The target was an ArsR family transcriptional regulator from the TACK group of archaea. Its binding site combined a helical surface with neighbouring strands, and the binder was a nanobody. All structures and outcomes described here came from computation, and none was measured in an experiment.

Target sequence: MSNSFLENPENEIEVLMGDIVRVLGLLLGRLWLSELCSEVSAFRTSLGRPQDFSEKDLKNAIKRLEDLKIVSVEEGLRATFGAPEQDFLVGLNVAVPIIEFLSKDEDVKRYRLLLKGS

Starting nanobody sequence: EVQLQASGGGLVQPGGSLRLSCAASGITVSDYSMSWYRQAPGKQREVVATIFSKGGIYYQDSVEGRFTISRDMAKNTVYLQMNSLKPEDTAVYFCNAKTFEYGYQDYWGQGTQVTVSS

Residues were numbered sequentially along each chain, without an antibody numbering scheme. In the starting model, the nanobody's CDR2 loop lay against the target's strand residues Glu75, Gly76 and Leu77. CDR3 covered the target's helical Leu33, Lys59, Ile62 and Lys63, along with strand residues Val73, Gln86 and Phe88. Each design was made from, and compared with, the best one so far, called the baseline.

The first design carried p.Ser33Gly in CDR1 and ranked better than the start. The serine had only grazed the target's Glu75 and Gln86, whereas the glycine made a backbone hydrogen bond with Glu75. Removing the side chain probably let the main chain approach more closely. This design became the baseline.

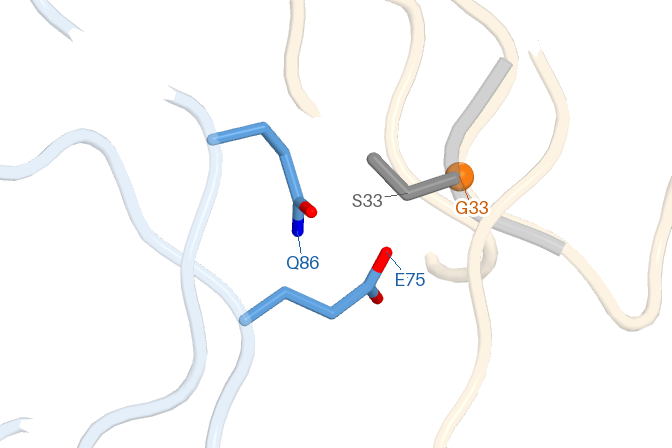
The p.Ser33Gly mutation near target Glu75 and Gln86, with the old side chain in gray, the new residue in orange and target residues in blue. Only one of the repeated predictions is pictured each time, with dashes for its possible hydrogen bonds; the text follows the consensus of the predictions, so the two can differ.

With p.Lys98Arg + p.Gly103Val in CDR3, the design ranked far worse. Lys98 had rested against the target's Gln86 and Phe88, while Gly103 had skimmed its Lys63. Both replacements added bulk, but the nanobody could no longer be placed reliably, so neither could be singled out. The pair was discarded.

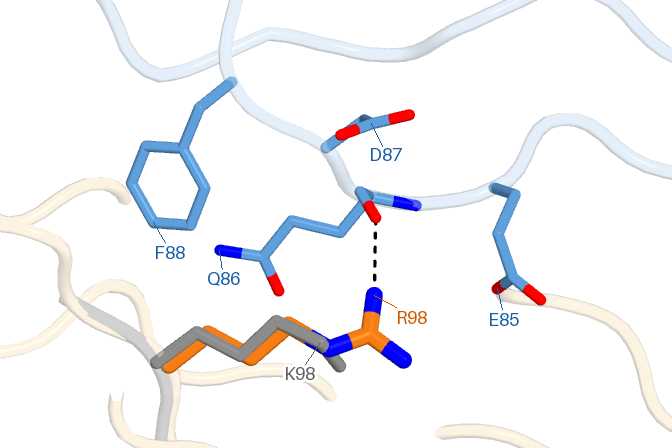
The p.Lys98Arg mutation with target Glu85, Gln86, Asp87 and Phe88.

The single mutation p.Lys98Asn scored far below the baseline, also without a reliable binding mode. Asparagine is shorter and uncharged, and lacks the long hydrocarbon stem that lysine could lay against the target's Gln86 and Phe88. The loss suggested that lysine's reach, its charge or both mattered, and Lys98 was kept.

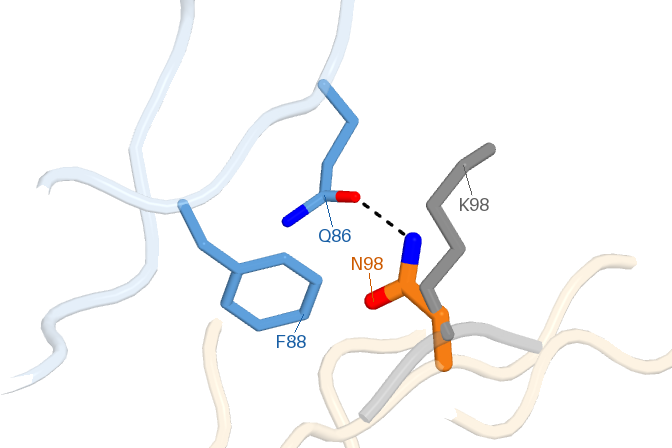
The p.Lys98Asn mutation with target Gln86 and Phe88.

For p.Gly103Arg alone, predicted affinity decreased. The arginine found no lasting partner in place of glycine's slight contact with target Lys63, and the bond from the nanobody's Gly33 to target Glu75 disappeared. Glycine may have allowed a loop shape that other residues adopt less easily, and it was retained.

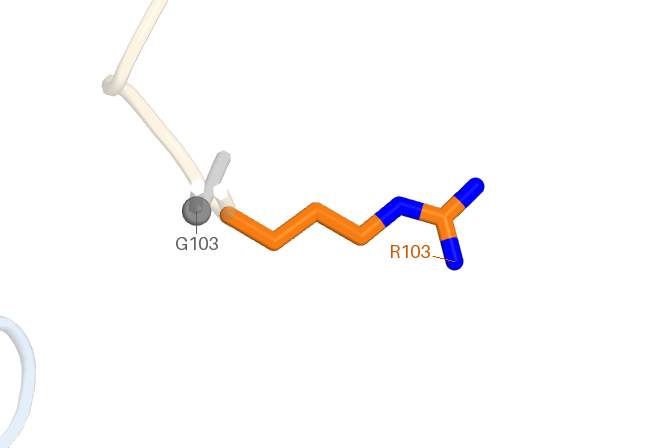
The p.Gly103Arg mutation, with no target residue near enough to be drawn.

The design with p.Tyr104Trp ranked far worse. This CDR3 tyrosine had nestled among the target's Leu33, Lys59 and Phe88, a setting suited to an aromatic ring. Tryptophan is aromatic too, but larger and without the hydroxyl, and it left the complex poorly defined. The site apparently required a more specific fit, so tyrosine stayed.

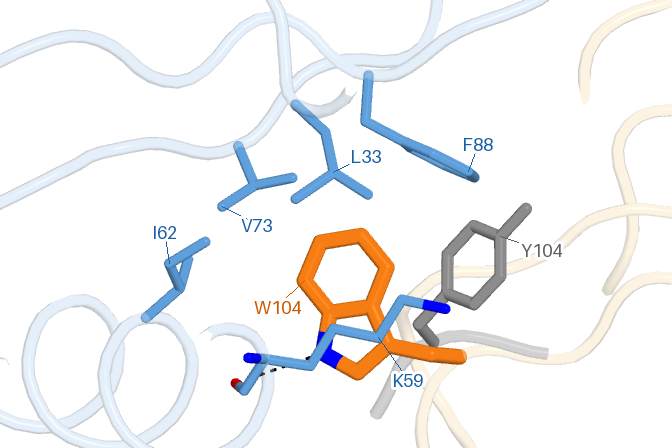
The p.Tyr104Trp mutation with target Leu33, Lys59, Ile62, Val73 and Phe88.

Combining p.Glu101Arg + p.Tyr102Gly in CDR3 lowered predicted affinity. Glu101 had formed a backbone hydrogen bond with target Lys63, but Arg101 held no stable contact. Tyr102 had made none either, and its replacement merely brushed Lys63. The nanobody's Gly33 also lost its bond to target Glu75, hinting at a wider shift. The baseline was unchanged.

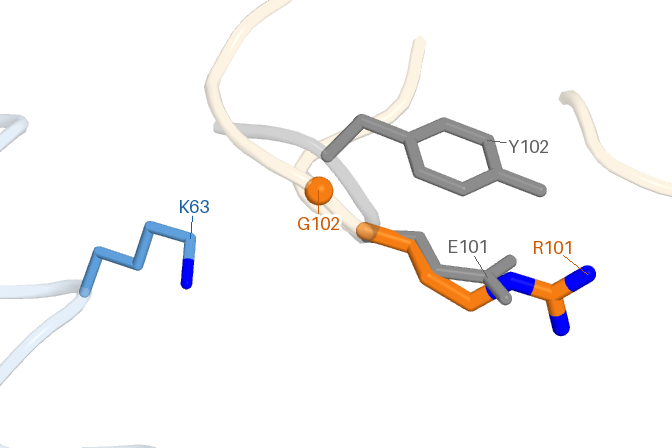
The p.Glu101Arg + p.Tyr102Gly mutations with target Lys63.

The pair p.Tyr58Trp + p.Tyr104Leu scored far below the baseline and was dropped. In CDR2, Tyr58 had covered the target's nonpolar Leu77 and Pro84. The design enlarged that ring while removing the one beside target Leu33, Lys59 and Phe88. No dependable arrangement emerged to show which mutation did the harm.

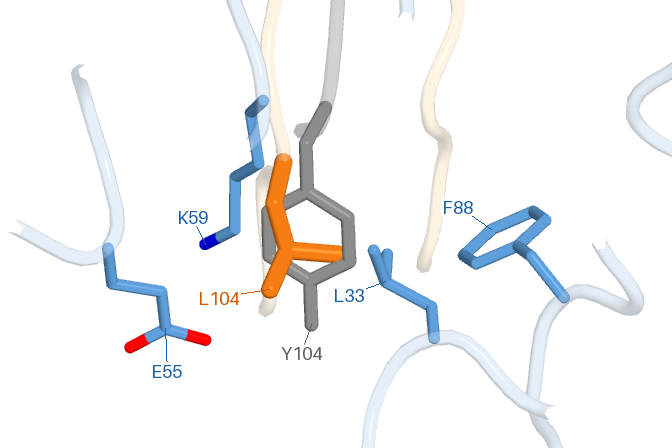
The p.Tyr104Leu mutation with target Leu33, Glu55, Lys59 and Phe88.

Predicted affinity fell sharply with p.Phe52Tyr + p.Tyr104Trp, and the nanobody's placement was again uncertain. Phe52 in CDR2 had lain along the target's Glu75, Gly76 and Leu77, and tyrosine added a hydroxyl to its ring. Because Trp104 alone had already caused a large loss, this result said little about Tyr52. Neither was kept.

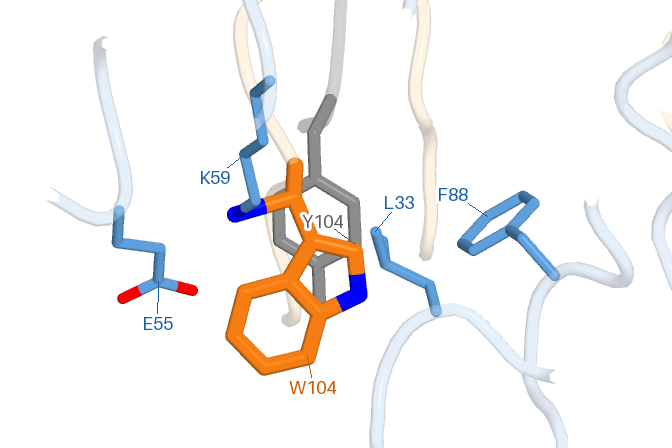
The p.Tyr104Trp mutation with target Leu33, Glu55, Lys59 and Phe88.

A design bearing p.Tyr58Pro + p.Phe100Ile ranked far worse and was set aside. Phe100 in CDR3 had occupied a largely hydrophobic patch formed by target Leu33, Ile62, Lys63, Val73 and Phe88. Isoleucine may have filled it poorly, while proline removed the ring over target Leu77 and Pro84 and could have distorted the backbone. With no trustworthy model of the complex, both explanations remained open.

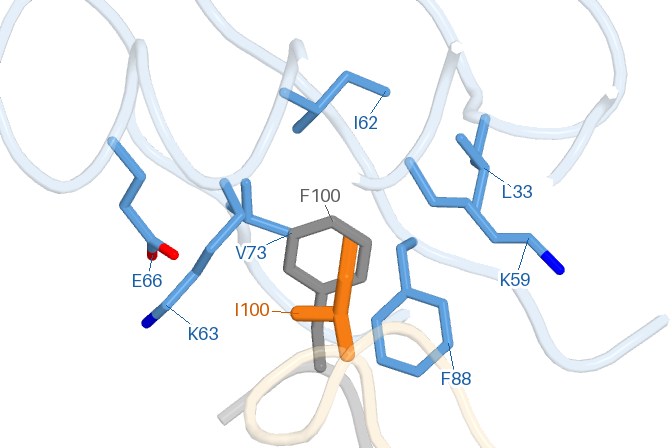
The p.Phe100Ile mutation with target Leu33, Lys59, Ile62, Lys63, Glu66, Val73 and Phe88.

With p.Thr99Gly + p.Tyr104Leu, predicted affinity decreased greatly and no convincing binding mode remained. Thr99 had only fringed target Phe88, although glycine there could have loosened CDR3. Leu104 had now appeared in two large losses, which cast suspicion on it without isolating its effect. The baseline stood.

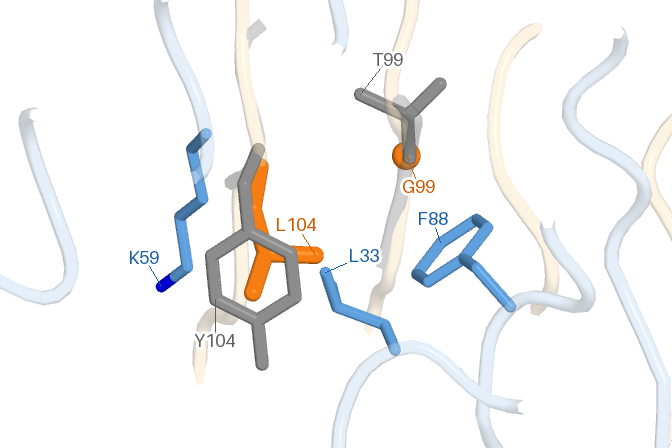
The p.Thr99Gly + p.Tyr104Leu mutations with target Leu33, Lys59 and Phe88.

The combination p.Glu101Arg + p.Gln105Ala scored above the baseline and replaced it. Arg101 preserved the backbone hydrogen bond with target Lys63, an interaction that needs no particular side chain. Neither glutamine nor alanine at CDR3 position 105 engaged the target consistently, so the contacts did not explain the gain. Arg101 had ranked worse alongside Gly102, showing that the outcome depended on the accompanying mutation.

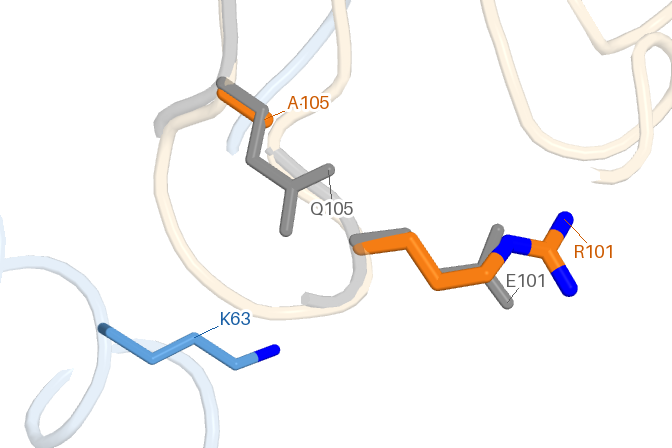
The p.Glu101Arg + p.Gln105Ala mutations with target Lys63.

Predicted affinity increased with p.Phe52Leu + p.Ser53Thr in CDR2. Leu52 still met the target's Glu75 and Leu77, but exchanged Gly76 for Gln86. Thr53 preserved serine's backbone and side-chain hydrogen bonding to Glu75 and added packing against it, as its extra methyl group might allow.

Elsewhere, the nanobody's framework residue Val47 reached target Ala83 and Glu85, and its Gln60 reached Ala83, although Gly33 lost its bond to Glu75. The nanobody seemed to have settled differently, with a broader footprint. The two mutations shared the credit and entered the baseline together.

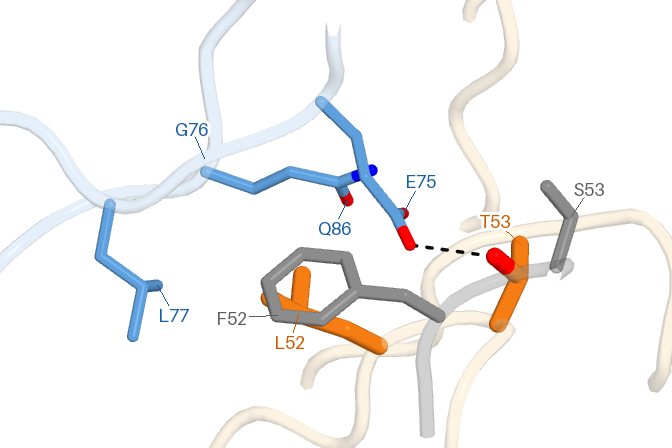
The p.Phe52Leu + p.Ser53Thr mutations with target Glu75, Gly76, Leu77 and Gln86.

The design with p.Lys98Leu + p.Gly103Ser ranked far worse than this baseline and was discarded. Leu98 still touched target Gln86 and Phe88 but lacked the backbone hydrogen bond that Lys98 by then made with Gln86. Ser103 gave up the slight contact with target Lys63. The nanobody's Phe100 gained target Lys59 but lost Glu66, while its Val47 and Leu52 parted from Glu85 and Gln86, respectively. Either mutation could have unsettled the fit.

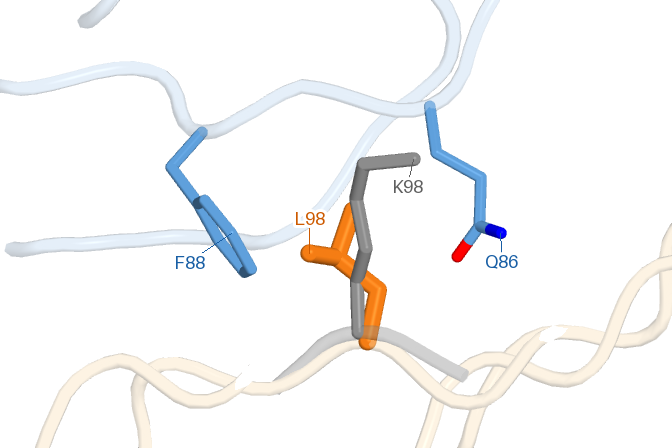
The p.Lys98Leu mutation with target Gln86 and Phe88.

For p.Tyr58Asn + p.Tyr104Ile, predicted affinity dropped steeply, so both tyrosines stayed. Asn58 remained against target Leu77 and Pro84, and Ile104 added Ile62 to the tyrosine's former partners. However, the nanobody's Phe100 lost target Leu33 and Glu66. Smaller side chains could evidently touch the same residues, but probably could not replace the broad faces of the rings.

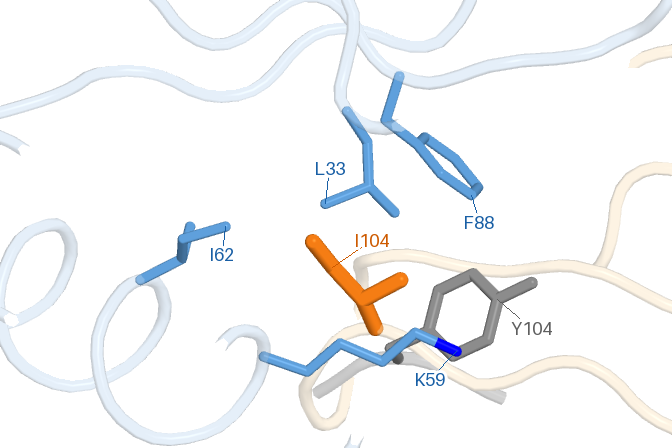
The p.Tyr104Ile mutation with target Leu33, Lys59, Ile62 and Phe88.

The mutations p.Tyr58Val + p.Tyr102Lys scored far below the baseline and were not adopted. Val58 kept contact with target Leu77 and Pro84, though it had less surface to offer. Tyr102 had lightly touched target Lys63 in this baseline, whereas Lys102 made no lasting contact, perhaps because like charges repel. The nanobody's Phe100 also withdrew from target Lys63 and Glu66.

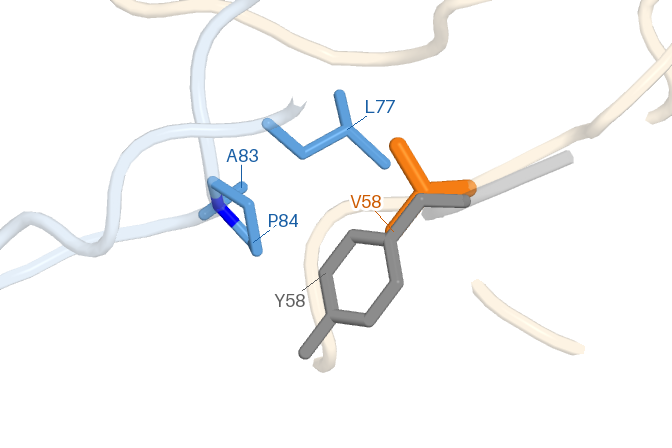
The p.Tyr58Val mutation with target Leu77, Ala83 and Pro84.

With p.Phe100Tyr + p.Gly103Leu, the design ranked far worse and was also dropped. Tyr100 stayed in the hydrophobic patch and hydrogen bonded to the backbone of target Lys59 and Lys63, but traded packing against Lys63 and Glu66 for Lys59. Leu103 skimmed target Asn60 instead of Lys63, and the nanobody's Val47 lost target Glu85. The new bonds may not have repaid the cost of burying a hydroxyl, or losing glycine may have strained the loop.

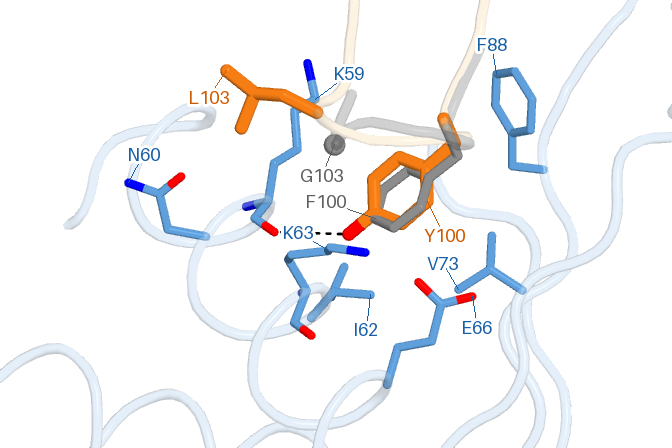
The p.Phe100Tyr + p.Gly103Leu mutations with target Lys59, Asn60, Ile62, Lys63, Glu66, Val73 and Phe88.

The best design overall therefore carried p.Ser33Gly + p.Phe52Leu + p.Ser53Thr + p.Glu101Arg + p.Gln105Ala. It ranked far better than the start, although its interface was predicted with only moderate confidence.

Final nanobody sequence: EVQLQASGGGLVQPGGSLRLSCAASGITVSDYGMSWYRQAPGKQREVVATILTKGGIYYQDSVEGRFTISRDMAKNTVYLQMNSLKPEDTAVYFCNAKTFRYGYADYWGQGTQVTVSS

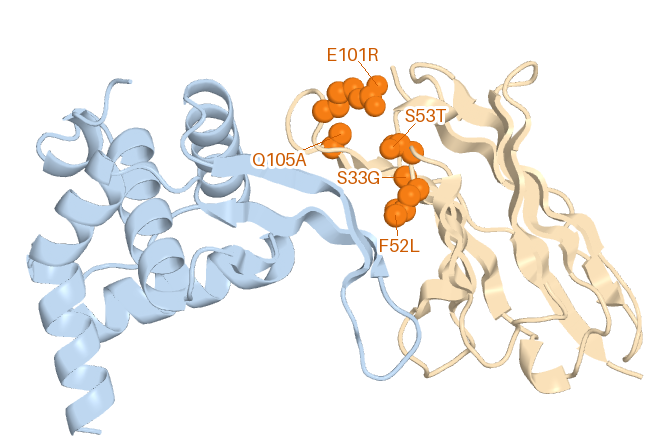
The final complex, with the target in pale blue, the nanobody in pale orange and side chains that differ from the start as orange spheres.

The predictions favored a CDR3 with Phe100 and Tyr104 on the hydrophobic surface around target Leu33 and Phe88, and the long Lys98 beside target Gln86 and Phe88. In CDR2, they favored nonpolar Leu52 against target Glu75 and Leu77, paired with hydrogen-bonding Thr53 at Glu75, and the ring of Tyr58 over Leu77 and Pro84. The nanobody's Thr50 added contact with Leu77, and its Val47 and Gln60 extended the interface to target Ala83. Glycine was preferred at nanobody positions 33 and 103, while Arg101 and Ala105 helped as a pair for unclear reasons.

The clearest mutations to avoid were Asn98, Arg103 and Trp104, each tested alone. Every design that replaced Tyr58, Phe100 or Tyr102 also ranked worse, though always with a second mutation present. The models thus favored preserving these aromatic side chains and Lys98 while refining the fit around the target's Glu75.